# Mutating an antibody Fv against a bacterial DUF1330 protein

The target, a bacterial DUF1330 domain-containing protein: MAAYLLARVEVTDWDRYKEYTKKTPGAIAKYGGKFIVRAGDMVTLEGPEETRRVVLIEFPSFEKAKEFYYSHEYQEAKKLRAGAATGQFLAIDGVD

The starting Fv: VH: EVQLQQSGPELEKPGASVKISCMASGYNILERYMNWVKQSNGKSLEWIGNIDPLEDITRYNQKFKDKATLTVDKSSSTAYMQLKSLTSEDSAVYYCARGGGGNRGSLFFPYWGQGTSVTVSS VL: DIVMTQSPATLSVTPGDRVSLSCRASQSIYFLLHWYQQKSHESPRLLIKYASQSVIPSRFSGSGSGSDFTLSINSVEPEDVGVYYCQNSYGKTRTFGSGTKLEIK

In silico complex, binder last:
């Protein structure tokens, strides 16, 4: 079943973060991922307003989502955002 | 302070193209969507589309998808809108607007450029 | 696309009047409605976001939800002359109303 990577990111250095975003589509695609939320509209319906950048990526499996995150390709890209952003990255298994 | 400075008035012939610039200062242009709005005859406001300069992803109002092309040059902190195949119906004032709300400014427009008048001669 | 209908097209008032401007959406847009003022020879200026949240402390207030919205001015001043627009952000397209022109008698 499909699985998901959810990222909620506070960006502090936009120039460096952009360099990271140039690398991630290639790494995502190599592991069968596809963006299902990327720069989409977002409205906070209840609770404190979410102001972080939110990204949601679908992968073919929970294992593929984790393989992507720990891959050489993604870990090299991740170095580009070191010190430029903080956030929460979750791999979440989908239903059946 | 956030400021959006647009390029000056354009006078063009039918069939030509024009490229309007919108230089952003007071913030990093990558932080927020840049929106574009057409105002015809000093009355109707029409949203043309927007661009996420971080991802270089554009969204267009269907009416304008074959008319306008939105880009951003991060090194000059400038957003651009190109209008092609100009007709008299393209004569209007065009605004850039830094968005607010939602995911980095996609819902409403708290900051506007001064507008660029485009006149297409008959 | 969601059509935004504003009424009246022109509103002539006396300074000090309390006035209300109407904006109606062709379908429910919940609270995703924003109000702007445009004075002569100026760019639009955001007054109200999310139907009722004031951006600048002022004599302007917004109300309504769903498909019927109101911008209220509790005491009109000469500097309020201009055109007022509502704008929806519910769908993928942003649409504006045709505007209400406020003028002084």
């Amino acid at each position: 079943m499909a699985a998901y990577l959810l990222a909620r990111v506070e960006v502090t250095d936009w120039d460096r973060y952009k360099e990271y975003t140039k690398k991630t589509p290639g790494a995502i695609a190599k592991y069968g991922g596809k963006f299902i939320v990327r720069a989409g509209d977002m409205v906070t319906l209840e609770g404190p307003e979410e102001t972080r950048r939110v990204v949601l990526i679908e992968f073919p499996s929970f294992e593929k989502a984790k393989e992507f995150y720990y891959s050489h390709e993604y870990q090299e890209a991740k170095k580009l955002r070191a010190g430029a952003a903080t956030g929460q990255f979750l791999a979440i298994d989908g239903v059946d | 302070e956030v400021q959006l400075q647009q390029s000056g008035p354009e006078l063009e012939k039918p069939g030509a193209s024009v490229k309007i610039s919108c230089m952003a200062s007071g913030y990093n242009i990558l932080e927020r969507y840049m929106n574009w709005v057409k105002q015809s005859n000093g009355k109707s406001l029409e949203w043309i589309g927007n661009i996420d300069p971080l991802e270089d992803i554009t969204r267009y109002n269907q009416k304008f998808k074959d008319k306008a092309t939105l880009t951003v040059d991060k090194s000059s902190s400038t957003a651009y809108m190109q209008l092609k195949s100009l007709t008299s119906e393209d004569s209007a004032v065009y605004y850039c607007a830094r968005g607010g709300g939602g995911n980095r400014g996609s819902l409403f427009f708290p900051y506007w450029g001064q507008g660029t008048s485009v006149t297409v001669s008959s | 696309d969601i059509v935004m209908t504003q009424s009246p097209a022109t509103l002539s008032v006396t300074p000090g009047d309390r006035v209300s401007l109407s904006c109606r959406a062709s379908q429910s847009i919940y609270f995703l409605l924003h109000w702007y003022q445009q004075k002569s020879h100026e760019s639009p200026r955001l007054l109200i976001k999310y139907a009722s949240q004031s951006v600048i402390p002022s004599r302007f207030s917004g109300s309504g939800s769903g498909s019927d919205f109101t911008l209220s001015i509790n005491s009109v001043e000469p500097e309020d002359v201009g055109v007022y627009y509502c704008q929806n952000s519910y769908g993928k397209t942003r649409t504006f109303g045709s505007g209400t022109k406020l003028e002084i008698k």

The site combined a target helix bearing W14, D15, Y17, K18 and T21 with a mostly loop stretch from V37 to L45 and the nearby R52, R53 and V54. It offered greasy patches, charged side chains and exposed backbone.

HC and LC mark the antibody's heavy and light chains, each numbered sequentially. All structures and binding effects here came from computation, not experiment. Each variant was built on the running best and compared with it.

## 1. HC I57F

HC I57, in CDR-H2, rested against target R38. Phenylalanine was predicted to be harmless but no improvement, so the running best stood. The ring found no lasting contact, while HC L107 picked up target V43. Touching R38 from here was apparently dispensable.

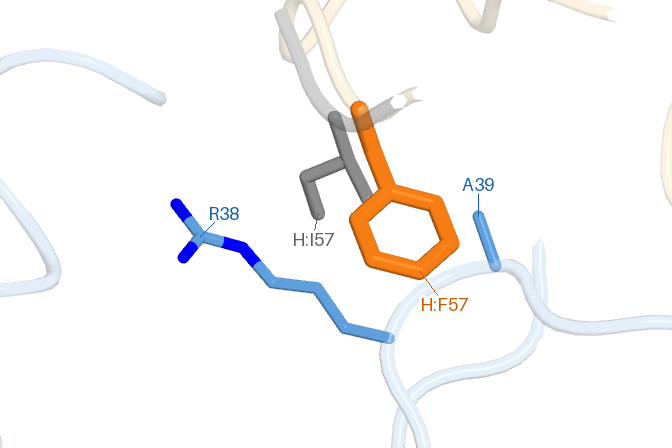
HC I57F near target R38 and A39, with the old side chain gray, the new one orange and target residues blue. In every panel, a dashed line is a polar contact in that particular model; the text goes by what most predictions agree on, which may be fewer bonds.

## 2. HC L54R

HC L54, also in CDR-H2, nestled among target W14, Y17, K18, T21 and R53, its backbone hydrogen-bonded to K18. Arginine brought a large predicted loss and was dropped. It retained only W14, and the antibody shifted, giving up several CDR-H1 contacts and forming others. A long cation probably suited neither the greasy pocket nor its positively charged rim.

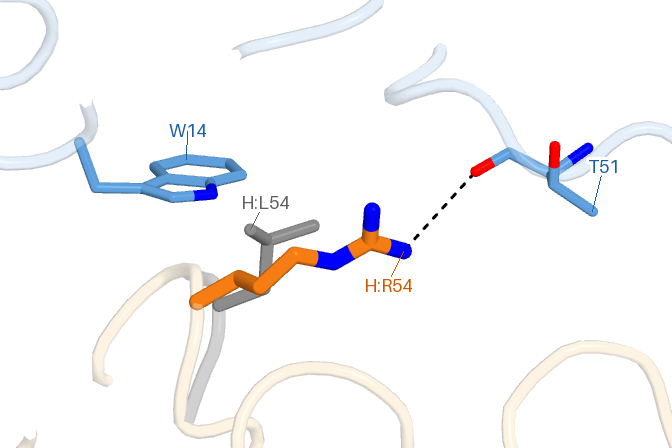
HC L54R with target W14 and T51, the old binder overlaid on the new pose.

## 3. HC E55R

Next door, HC E55 formed salt bridges with target R38 and R53. Reversing its charge was predicted to destabilize the complex severely, and the mutation was discarded. No reliable binding arrangement emerged, so new contacts could not be read. Repulsion from the target arginines was the likely cause.

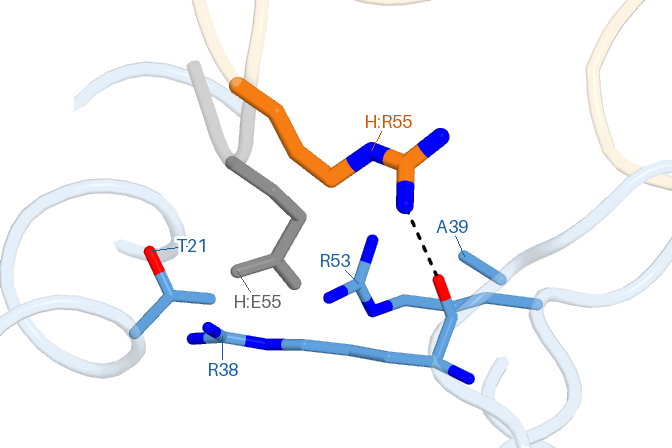
HC E55R with target T21, R38, A39 and R53.

## 4. LC Y90N

LC Y90, in CDR-L3, had no persistent contact with the target. The smaller asparagine was predicted to be helpful, and this variant became the running best. It made no lasting contact either, leaving the gain unexplained by the interface.

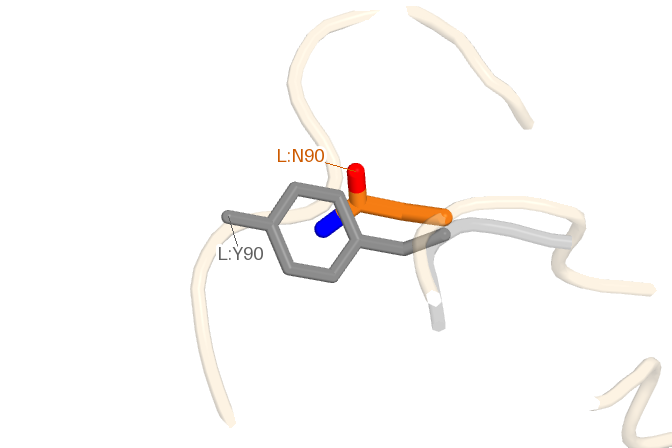
LC Y90N, with no target residue close enough to draw.

## 5. LC L32W and LC Y50W

LC L32 in CDR-L1 lay against target V43, and LC Y50 in CDR-L2 hydrogen-bonded to target E49. Making both tryptophan gave a predicted loss, so neither was kept. LC W32 still met V43, but LC W50 only grazed it and lacked the E49 bond, while LC F31 lost V43. Crowding or the missing bond could have been responsible; the mutations were not tested separately.

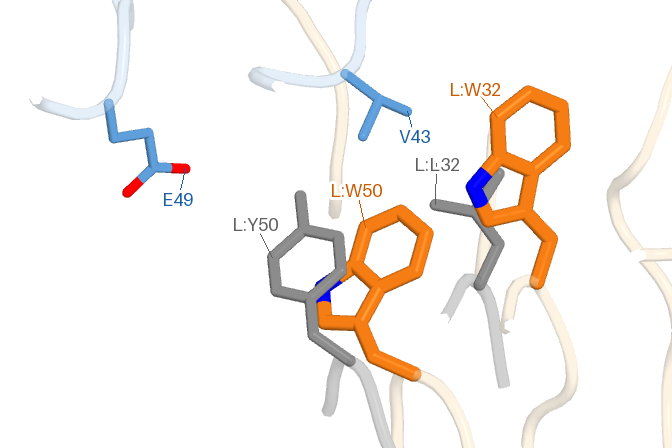
LC L32W and LC Y50W with target V43 and E49.

## 6. HC E55D and HC T58I

HC E55 leaned on and paired with target R38 and R53, whereas HC T58 had no regular target partner. Together, the mutations were predicted to stabilize the complex, and both joined the running best.

Aspartate preserved the salt bridges, and HC I58 stayed out of contact. In CDR-H3, HC N103 gained packing with target V54, and the HC S106 backbone bonded to target D41. The shorter acid may have let the antibody settle closer, though neither mutation could be credited alone.

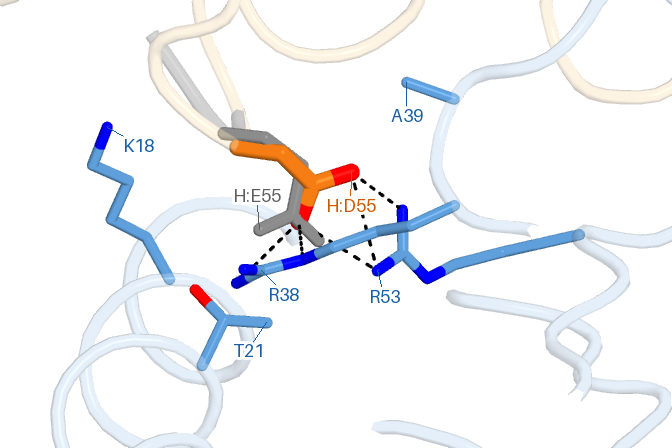
HC E55D with target K18, T21, R38, A39 and R53.

## 7. HC N103I

HC N103 hydrogen-bonded to the backbone of target G40 and V54 and fitted against M42 and V54. Isoleucine was predicted to be harmful and was not adopted. It touched target A39, M42, R52, R53 and V54, but the asparagine's hydrogen bonds vanished, as did the HC S106 backbone bond to D41. Broader packing evidently could not replace a polar partner for the target's backbone.

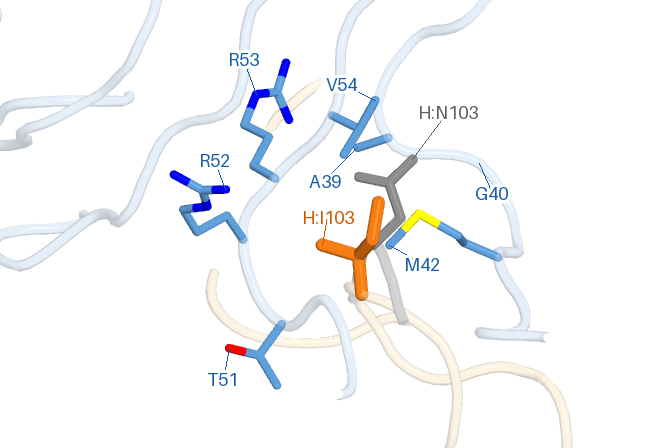
HC N103I with target A39, G40, M42 and T51 through V54.

## 8. LC F31G

LC F31 covered target V43 and L45. Removing its side chain produced a predicted loss, so phenylalanine stayed. Glycine held no contact, presumably leaving this hydrophobic patch more exposed and the loop more flexible.

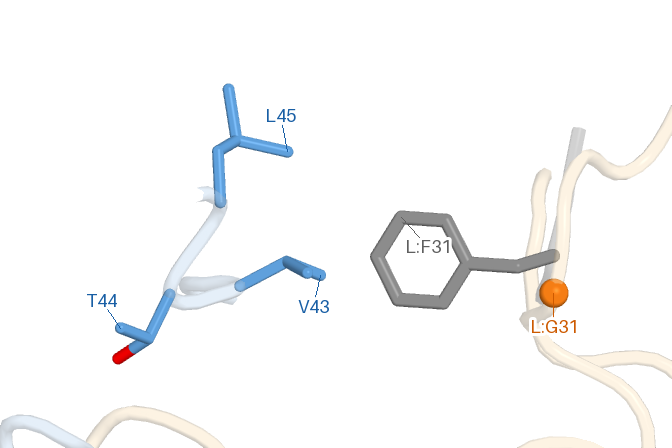
LC F31G with target V43, T44 and L45.

## 9. HC I57Q

HC I57 still sat against target R38. Glutamine was predicted to destabilize the complex and was set aside. It merely brushed R38 and A39, although HC R59 gained a salt bridge to target D41. Since phenylalanine had lost R38 without penalty, hydrophobic character may have mattered more here than that contact.

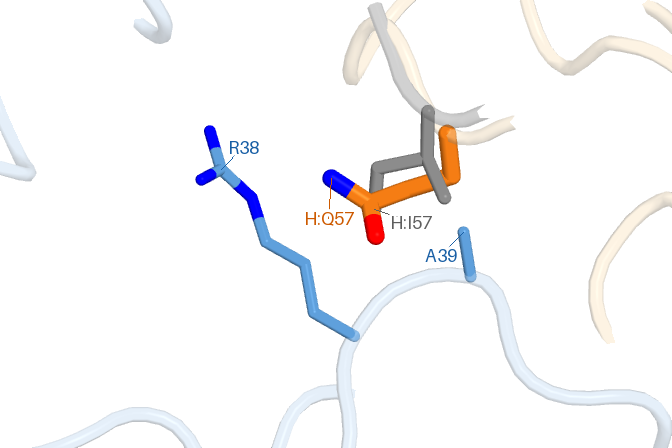
HC I57Q with target R38 and A39.

## 10. HC E31Q

HC E31, in CDR-H1, lay against target W14. The predicted effect of glutamine was neutral, and the running best was unchanged. The similarly shaped amide kept the W14 contact, suggesting that the charge contributed little.

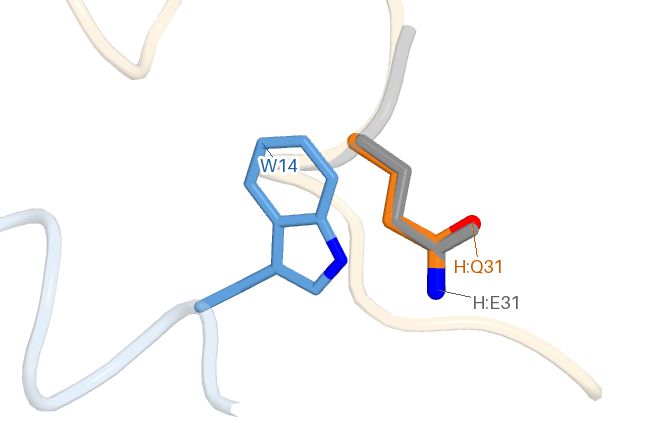
HC E31Q with target W14.

## 11. HC Y33Q

HC Y33, in CDR-H1, pressed against target A39 and hydrogen-bonded to its backbone. Glutamine delivered a predicted gain and entered the running best. It kept the hydrogen bond without the packing, while HC D55 lost its salt bridge to target R38. A slimmer polar group may have fitted this loop more comfortably, but the contacts alone did not explain the gain.

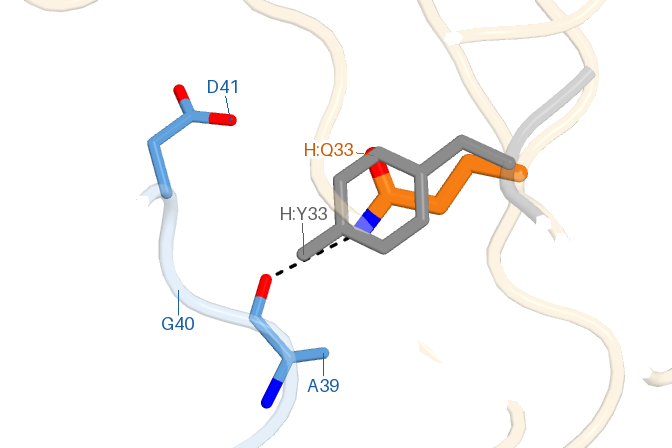
HC Y33Q with target A39, G40 and D41.

## 12. HC N103I

Isoleucine was tried again, now alongside HC Y33Q, with HC N103 still bonded to the backbone of target G40 and V54. The predicted loss was large, and asparagine remained. Isoleucine reached only target R52, and a backbone-to-backbone bond between HC G102 and target M42 disappeared. The asparagine seemed to help position its neighbor too.

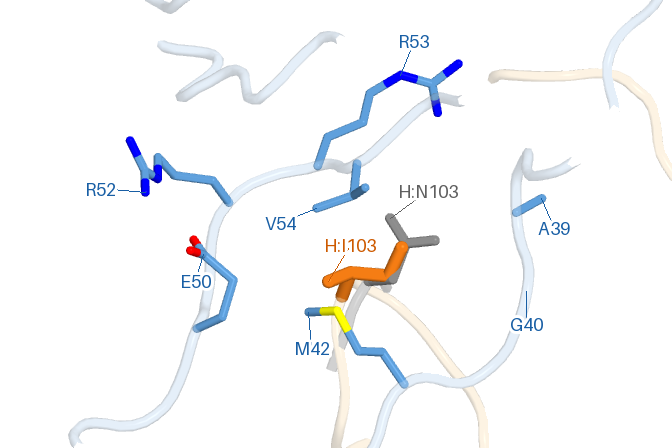
HC N103I with target A39, G40, M42, E50, R52, R53 and V54.

## 13. HC N103L

Leucine, closer to asparagine in shape, next replaced the residue that bonded to target G40 and V54. This was predicted to be very harmful and was rejected. Leucine contacted target M42, R53 and V54, but formed no hydrogen bonds, and the HC G102 bond to M42 broke. Shape without the amide was apparently insufficient.

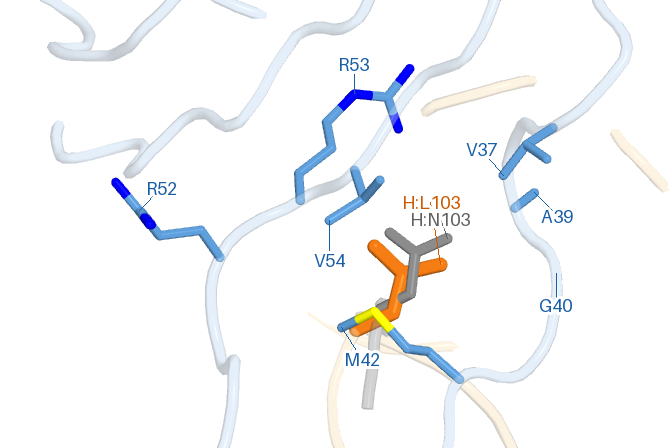
HC N103L with target V37, A39, G40, M42, R52, R53 and V54.

## 14. HC I57E and HC N103Q

This variant changed both HC I57, beside target R38, and HC N103, bonded to target G40 and V54. The pair was predicted to destabilize the complex strongly, and neither was retained.

HC E57 formed a salt bridge with R38 and touched target A39. HC Q103 kept the G40 bond but missed the V54 bond. Also lost were the bonds from HC R59 to A39 and HC G102 to target M42. An overlong amide, a polar residue at HC 57, or both could have been responsible.

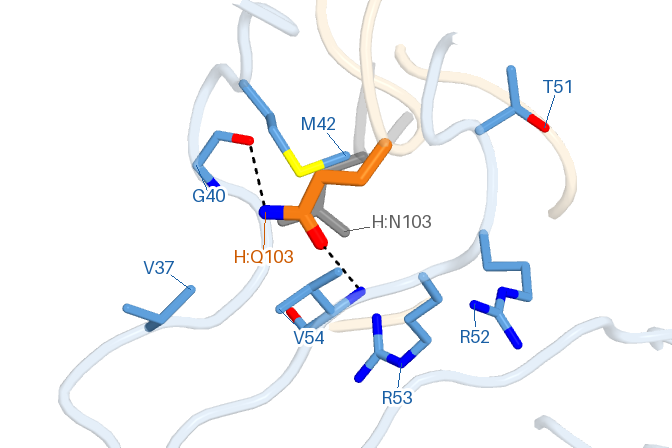
HC N103Q with target V37, G40, M42 and T51 through V54.

## 15. HC N28S

HC N28, in CDR-H1, touched target W14 and hydrogen-bonded to D15. Serine was predicted to be harmless, with no gain to carry forward. It kept W14 but lost D15, and framework residue HC K74 also lost its D15 salt bridge, ending up near the like-charged target K18. The D15 contacts therefore looked expendable.

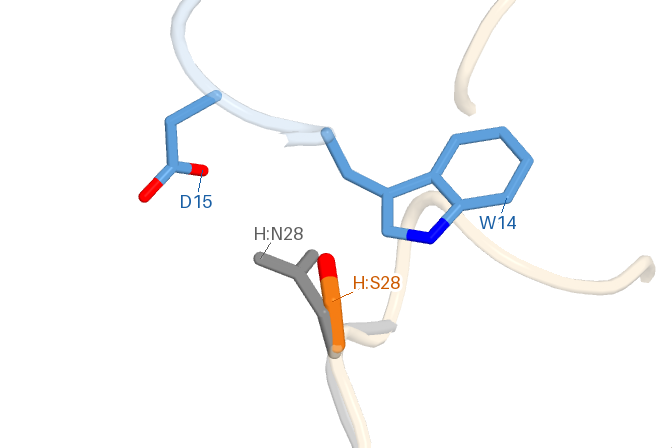
HC N28S with target W14 and D15.

## 16. LC F31Y

LC F31 spanned target V43 and L45. Adding a hydroxyl left predicted binding about the same, and the running best stood. Tyrosine held V43 but not L45. Given the loss with glycine, a ring covering V43 was probably what counted.

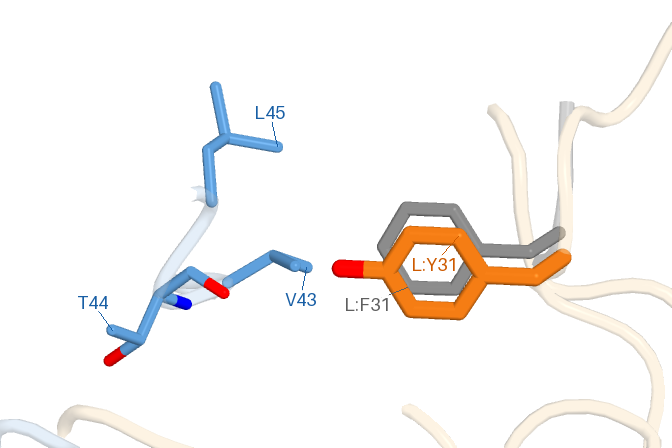
LC F31Y with target V43, T44 and L45.

## What this target wants

The best design was variant 11, carrying HC Y33Q, HC E55D, HC T58I and LC Y90N. It showed a large predicted gain over the start, with a confidently modelled interface.

Its sequence: VH: EVQLQQSGPELEKPGASVKISCMASGYNILERQMNWVKQSNGKSLEWIGNIDPLDDIIRYNQKFKDKATLTVDKSSSTAYMQLKSLTSEDSAVYYCARGGGGNRGSLFFPYWGQGTSVTVSS VL: DIVMTQSPATLSVTPGDRVSLSCRASQSIYFLLHWYQQKSHESPRLLIKYASQSVIPSRFSGSGSGSDFTLSINSVEPEDVGVYYCQNSNGKTRTFGSGTKLEIK

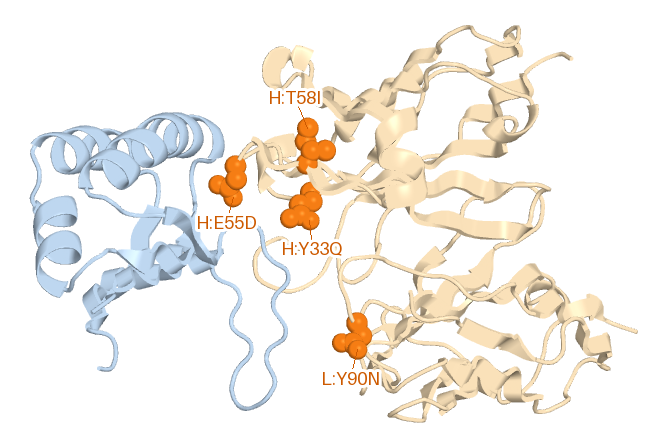
The final complex, with the target pale blue, the binder pale orange and side chains that differ from the start as orange spheres.

The predictions favored leucine at HC 54, in the pocket around target W14, Y17 and K18, and an acid at HC 55 facing target R38 and R53. Along the target's exposed backbone, they favored amides: asparagine at HC 103 for G40 and V54, and glutamine at HC 33 for A39. They also preferred an aromatic ring at LC 31 over target V43 and a hydrophobic residue at HC 57. HC 28 and HC 31 tolerated conservative changes.

They argued against arginine at HC 54 or HC 55, hydrophobic replacements at HC 103, glycine at LC 31, and paired tryptophans at LC 32 and LC 50. Extra packing or a new salt bridge did not ensure a predicted gain, especially when hydrogen bonds to the target's backbone were lost.